# Fitting a nanobody to a HicB-like antitoxin

The target was a bacterial protein containing a HicB-like antitoxin domain.

Target sequence: MSQKQQFTAIIEREGDGYVSLCPQLDIASQGNTVEEAKNNLIEALELFFEVTDPTEVRSRLHSEVFVTNLEVIVG

Starting nanobody: EVQLVESGGGLVQPGRSLTLSCAASGFTGRIVIAGWYRQAPGKQRELVAAITEEETTYADSVKGRFTISRDNAKNSIYLQMNSLRPEDTALYYCAALIDEGRLSLYWGQGTQVTVSS

Folding the sequences together gives this model.
């Protein structure tokens, strides 16, 4: 049965385009715009889930991902 | 830079066969999952077939008519399309999840398949 699940996307500028990363699964994609990079990442995740055995999905999945801020002294 | 280049599209009559090829280059890792997608005018792009090292998956509309395969030595992915129908007319895209430390999805530019009398 298919179901909707939430995943984190981290999107950053790289050169003339954008790269997108899902840290929970360590799966990435890219695009010429932020929206394209996001949509391509969605398609990458959907392809992965479509063809990957659930046991292998669990072994790849990082169940807890935390995003926070750091203050560091530079120079 | 990773490139996926599709070839083999064209105009064919209903009932005939066509083979699409996708050659992948520009990476040092390996293709983990590959697939063929298609997009007809005015419709959303849909997955047609996908392949891993051990399994294949097909859309219901193409089961029994299309076969996906791969040649890991050539980094190539193929789609054999038999018993073609007008509704198979679409732009066909190759896509691959490639492992270069993490899995990254890449797309080809597409090859047109037109099935018409």
């Amino acid at each position: 049965m298919s179901q909707k699940q939430q995943f984190t996307a981290i999107i950053e500028r790289e050169g003339d385009g954008y790269v997108s990363l899902c840290p929970q699964l360590d799966i990435a994609s890219q695009g010429n715009t932020v929206e394209e990079a996001k949509n391509n990442l969605i398609e990458a995740l959907e392809l992965f889930f479509e063809v990957t055995d659930p046991t292998e999905v669990r072994s790849r999945l990082h169940s807890e991902v935390f995003v926070t801020n750091l203050e560091v002294i530079v120079g | 830079e990773v490139q996926l280049v599709e070839s083999g599209g064209g105009l064919v009559q209903p009932g005939r066969s066509l083979t699409l090829s996708c050659a992948a280059s520009g990476f040092t890792g390996r293709i983990v999952i590959a697939g063929w997608y298609r997009q007809a005018p005015g419709k959303q792009r849909e997955l047609v077939a996908a392949i891993t090292e051990e399994e294949t998956t097909y859309a219901d509309s193409v089961k029994g008519r299309f076969t996906i395969s791969r040649d890991n030595a050539k980094n190539s992915i193929y789609l054999q399309m038999n018993s073609l129908r007008p509704e198979d007319t679409a732009l066909y895209y190759c896509a691959a999840l490639i492992d270069e430390g993490r899995l990254s999805l890449y797309w080809g530019q597409g090859t047109q398949v037109t099935v018409s009398s």

The target site combined a strand, Asp26 to Gln30, with a helical surface where hydrophobic Leu47, Phe48 and Val51 lay near acidic Glu43 and Glu50. The nanobody's CDR3 paired with the strand through backbone hydrogen bonds, while all three CDRs and the framework met the helical surface. Numbering is sequential along each chain.

All structures and binding effects here are model predictions, and experiments might show otherwise. Each trial modified the best design so far, called the template.

## Trial 1: A50L

Ala50 in CDR2, which grazed target Leu47 and Val51, became leucine. Computed binding went down, and the replacement was discarded. No reliable binding geometry emerged, so crowding by the larger side chain was only a possibility.

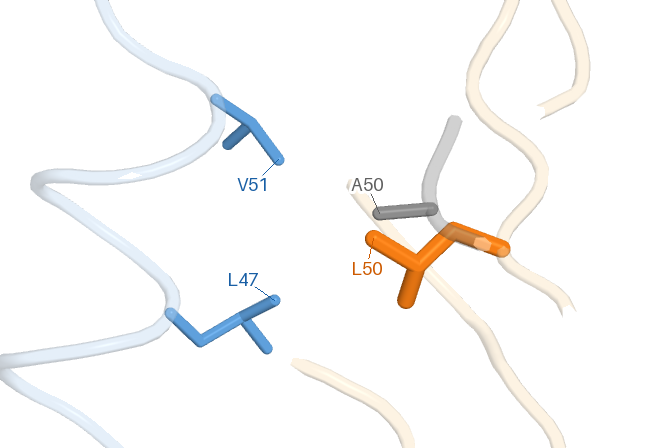
A50L beside target Leu47 and Val51, with the old side chain gray, the new one orange and target residues blue. Dashes in these pictures mark polar contacts in a single prediction; the text counts only contacts that most of the models share.

## Trial 2: E55R+S104P

Glu55 in CDR2 had no stable target contact, while Ser104 in CDR3 rested against target Ala28. With arginine and proline in their places, predicted affinity was far lower, and the template stood. The complex could not be modelled confidently. Proline may have distorted the strand-pairing backbone, although its effect was not isolated.

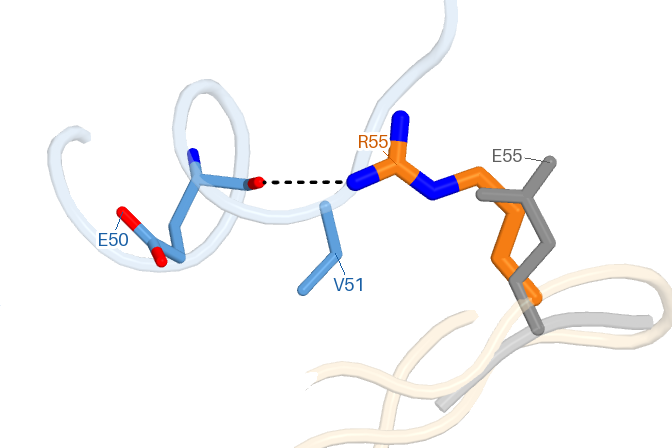
E55R with target Glu50 and Val51.

## Trial 3: T57N+G101A

Thr57 in CDR2 brushed target Glu50 and Val51, and Gly101 in CDR3 brushed target Asp26. Replacing them with asparagine and alanine was expected to reduce affinity, and neither was kept. The same faint contacts persisted, leaving the loss unexplained.

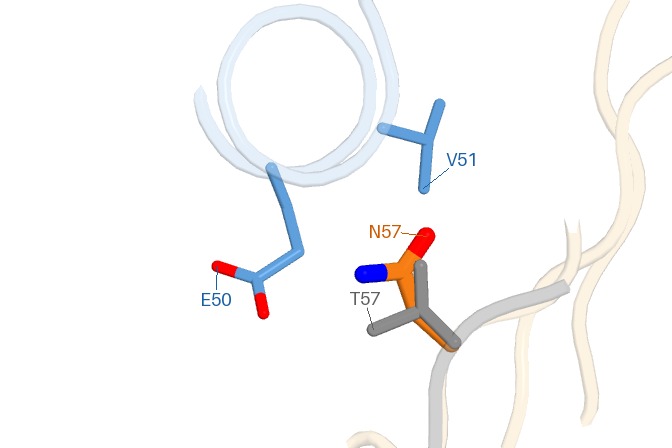
T57N near target Glu50 and Val51.

## Trial 4: T52L+T57W

Two CDR2 threonines were enlarged: Thr52, against target Val51, to leucine, and Thr57, just within reach of target Glu50 and Val51, to tryptophan. Computed binding was about the same, so the template remained. Leucine additionally reached the target's Thr52, and tryptophan lay against target Glu50 and hydrogen-bonded to it. These extra contacts brought no evident net benefit.

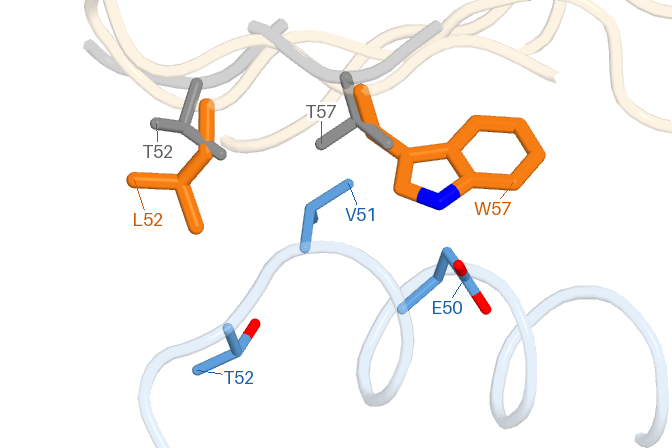
T52L+T57W with target Glu50, Val51 and Thr52.

## Trial 5: V32A+E55R

Val32 in CDR1 became alanine and Glu55 in CDR2 became arginine; neither original residue had a steady partner on the target. Predicted affinity was higher, and this design became the template.

Binder Ala32 still lacked a partner, while Arg55 lightly touched target Glu50 and Val51. Reversing a negative charge near an acidic surface plausibly helped, though V32A could have contributed. The result also made proline the likelier cause of the loss in trial 2.

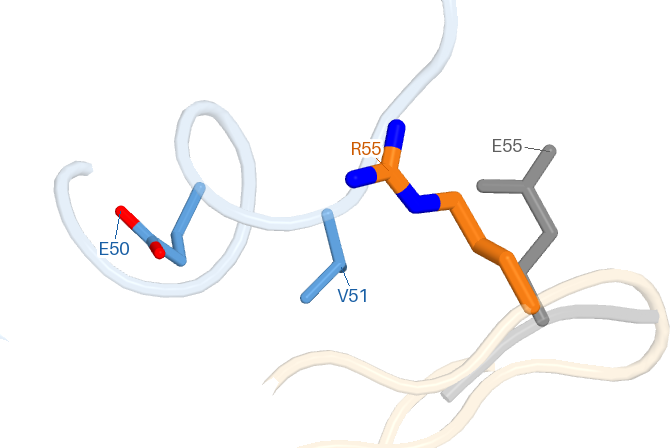
E55R alongside target Glu50 and Val51.

## Trial 6: L97M+L103W

In CDR3, Leu97 contacted target Leu47 and Phe48. Binder Leu103 met target Ile27, Phe48 and Arg60 and formed backbone hydrogen bonds with target Asp26 and Ala28. Methionine and tryptophan, respectively, left predicted affinity essentially unchanged and were not adopted.

Methionine touched target Ile27, Ala44 and Leu47, while tryptophan kept the backbone bonds but lost target Ile27. The hydrophobic contacts appeared to have been redistributed without overall gain.

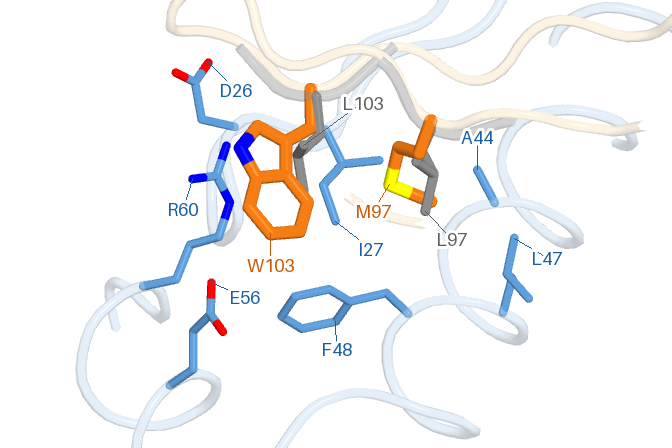
L97M+L103W amid target residues including Ile27, Ala44, Leu47, Phe48 and Arg60.

## Trial 7: T57S

Serine removed a methyl group from binder Thr57, which skimmed target Glu50 and Val51. Computed binding held roughly level, and the template was retained. Serine made closer contact and a hydrogen bond with target Glu50. As with tryptophan here, that bond may have done little more than replace one to water.

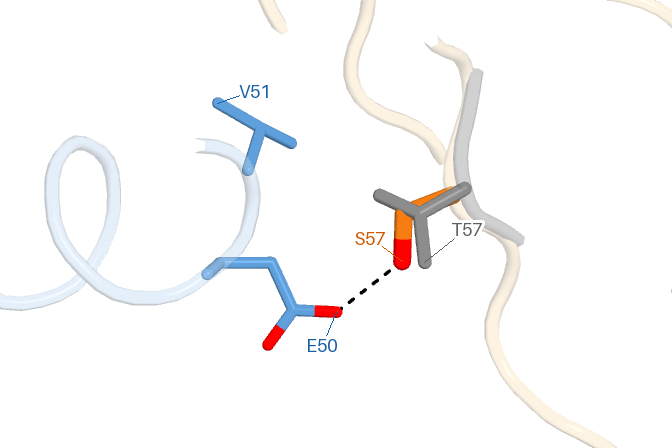
T57S next to target Glu50 and Val51.

## Trial 8: R102H+L105I

Arg102 in CDR3 formed a salt bridge with target Asp26 and touched target Leu21 and Ala28. Binder Leu105 hydrogen-bonded through its backbone to target Ala28, Ser29 and Gln30 and lay against target Glu43 and Ala44. With histidine and isoleucine substituted, computed binding went down sharply, and both were dropped.

Histidine exchanged the salt bridge for a hydrogen bond. Isoleucine, which branches close to the backbone, lost the bonds to target Ser29 and Gln30. Either change could have loosened the hold on the strand.

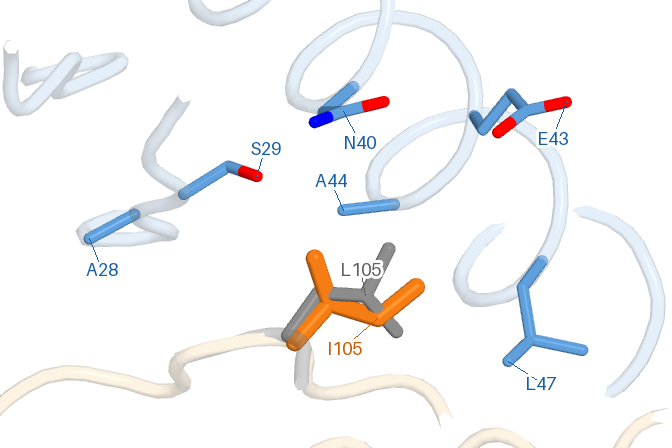
L105I with target Ala28, Ser29, Glu43 and Ala44.

## Trial 9: T52D+S104T

Binder Thr52, resting on target Val51, became aspartate, and binder Ser104, now only grazing target Ala28, became threonine. The pair was expected to enhance affinity and was carried forward.

Aspartate preserved the contact with target Val51, and threonine sat more firmly against target Ala28. Binder Arg55 and Thr57 also settled against target Asp53 and Glu50, respectively. Threonine's preference for extended backbones may have supported strand pairing, but neither replacement was tested alone.

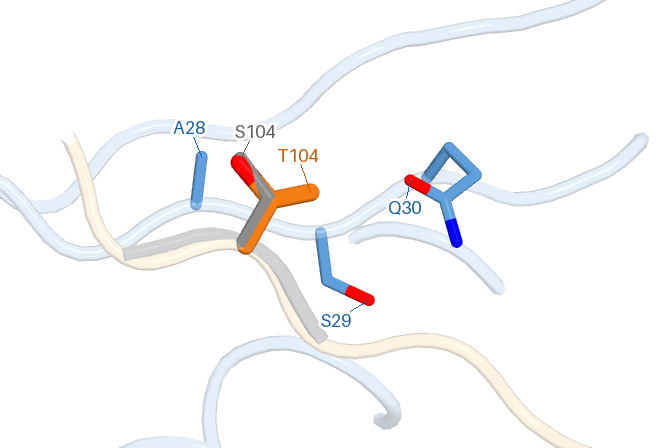
S104T beside target Ala28, Ser29 and Gln30.

## Trial 10: A50R+L103I

Arginine replaced binder Ala50, which lightly contacted target Leu47, Glu50 and Val51. Isoleucine replaced binder Leu103, which lay against target Ile27, Phe48 and Arg60. Predicted affinity was much lower, and the template stayed.

Although arginine formed a salt bridge with target Glu50, isoleucine lost target Ile27. Three helical contacts also disappeared: binder Ile33 with target Phe48, binder Leu47 with target Glu50, and binder Asp52 with target Val51. Given the earlier A50L result, arginine's bulk may have wedged the surfaces apart.

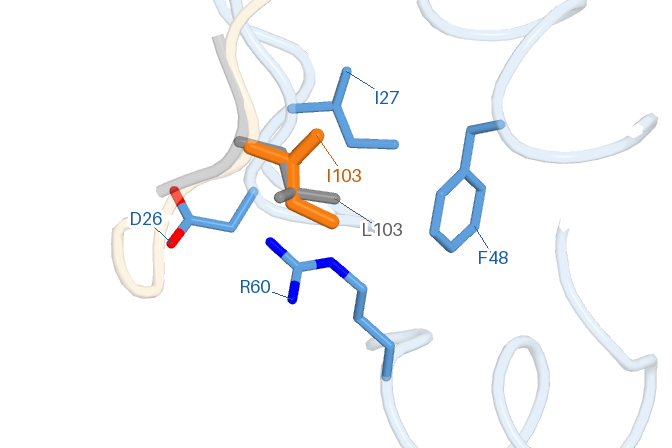
L103I with target Asp26, Ile27, Phe48 and Arg60.

## Trial 11: R55L+L97F

Binder Arg55, against target Asp53, became leucine, and binder Leu97, against target Leu47 and Phe48, became phenylalanine. Computed binding went down, so the pair was set aside.

The new leucine met target Val51, and phenylalanine added target Ile27 and Ala44. However, binder Ile33 and Asp52 lost their respective contacts with target Phe48 and Val51, and binder Thr57 lost a hydrogen bond to target Glu50. The ring may have displaced its neighbours, or the positive charge may have been missed.

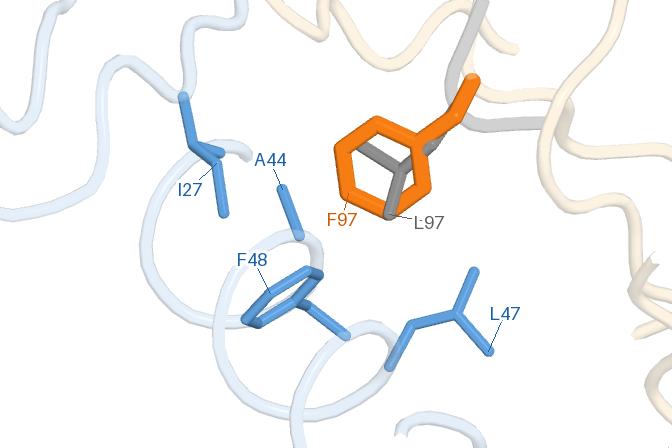
L97F among target Ile27, Ala44, Leu47 and Phe48.

## Trial 12: G35F

Gly35 in CDR1, in faint contact with target Leu47, became phenylalanine. This was expected to reduce affinity greatly and was not retained. The nanobody could not be placed reliably, perhaps because the ring had no room where glycine had fitted.

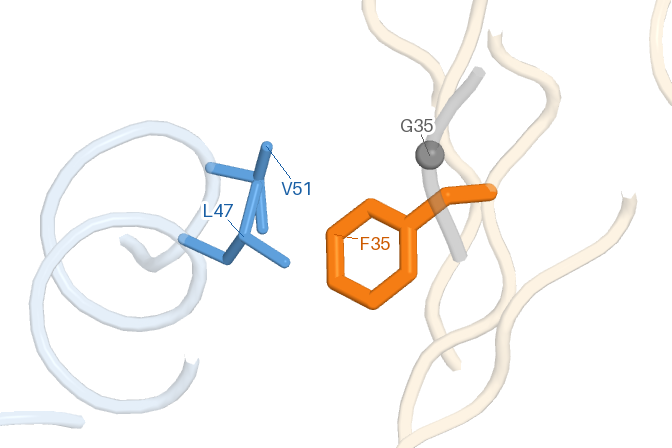
G35F near target Leu47 and Val51.

## Trial 13: A50L

Leucine was tried at binder Ala50 in the updated template, where alanine brushed target Leu47, Glu50 and Val51. Predicted affinity was far lower, and alanine stayed. Leucine lay against target Leu47, but the same three helical contacts vanished as in trial 10. Similar damage with charged and nonpolar side chains pointed to size as the cause.

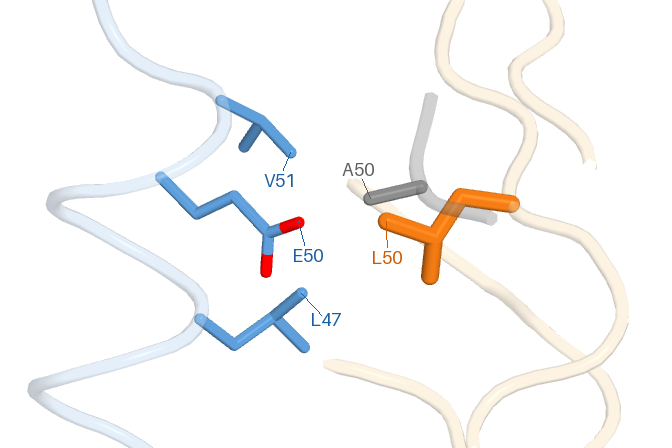
A50L with target Leu47, Glu50 and Val51.

## Trial 14: G35N

Binder Gly35, just reaching target Leu47, was replaced with polar asparagine. Computed binding went down steeply, leaving the template as it was. Asparagine pressed against target Leu47, and those three helical contacts were again lost. Together with G35F, this suggested that even a moderate side chain prevented close approach.

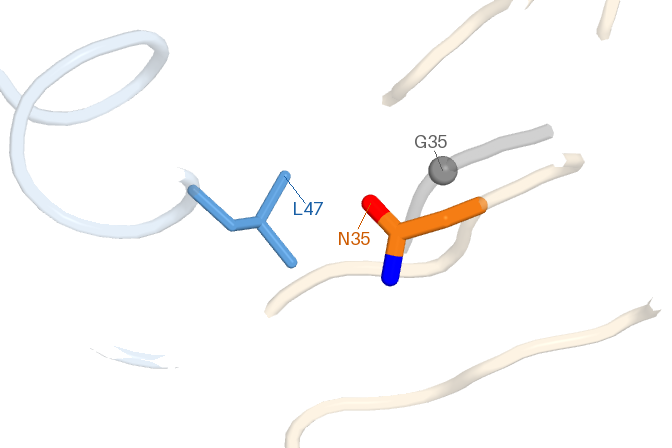
G35N beside target Leu47.

## Trial 15: L105F

Binder Leu105, bonded to the target strand and touching target Glu43 and Ala44, became phenylalanine. Computed binding went up, making this the template.

Phenylalanine preserved those interactions and also reached target Asn40 and Leu47. In the nanobody framework, Trp107 gained a hydrogen bond to target Asn40, while Arg45 lost its salt bridge to target Glu43. The ring probably filled the space between strand and helix more completely.

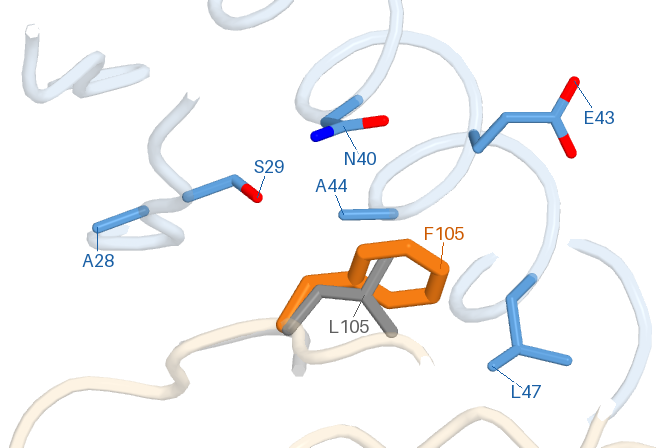
L105F with target Ala28, Ser29, Asn40, Glu43, Ala44 and Leu47.

## Trial 16: F105N

Asparagine replaced binder Phe105, whose ring spanned target Asn40, Glu43, Ala44 and Leu47. Predicted affinity was lower, and phenylalanine was kept.

Asparagine still hydrogen-bonded to the strand but retained only target Ala44 on the helix. Binder Arg45 regained its salt bridge, and binder Trp107 lost its hydrogen bond. Polar interactions apparently could not compensate for the missing aromatic surface.

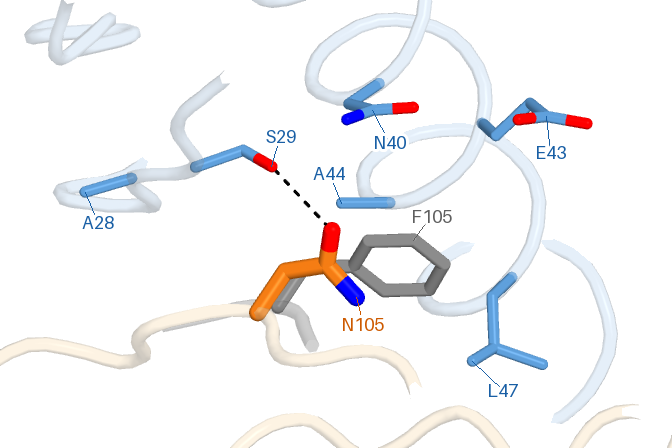
F105N with target Ala28, Ser29, Asn40, Glu43, Ala44 and Leu47.

## The final design: V32A+T52D+E55R+S104T+L105F

The best design came from trial 15. Its predicted affinity was far higher than the starting nanobody's, and its interface was modelled confidently.

Final sequence: EVQLVESGGGLVQPGRSLTLSCAASGFTGRIAIAGWYRQAPGKQRELVAAIDEERTTYADSVKGRFTISRDNAKNSIYLQMNSLRPEDTALYYCAALIDEGRLTFYWGQGTQVTVSS

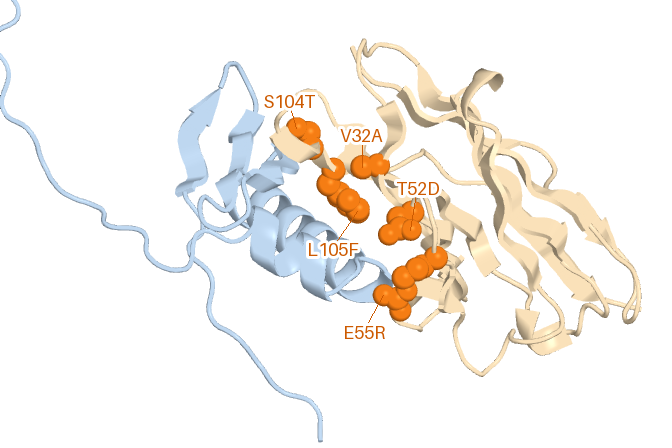
The final complex, with the target pale blue, the binder pale orange and side chains differing from the start as orange spheres.

## What this target wants from a binder

The predictions favored a CDR3 paired with the target strand through the backbones of binder positions 103 and 105, with hydrophobic side chains reaching the helical surface. Phenylalanine at 105 gave the only gain traced to a single replacement. The favored design also kept Leu97 and Leu103 against target Phe48, and Arg102 paired with target Asp26.

At the helix, the predictions favored preserving the contacts of binder Ile33 and Leu47 and keeping binder Gly35 and Ala50 small. Binder Arg55 and Thr104 were favored in combination with Ala32 and Asp52, respectively, while position 57 accepted threonine or serine.

They argued against bulk at binder positions 35 and 50, a small polar residue at 105, the R102H+L105I pair and probably proline within the pairing strand. New contacts were a poor guide to computed binding when they came at the cost of the surrounding hydrophobic fit.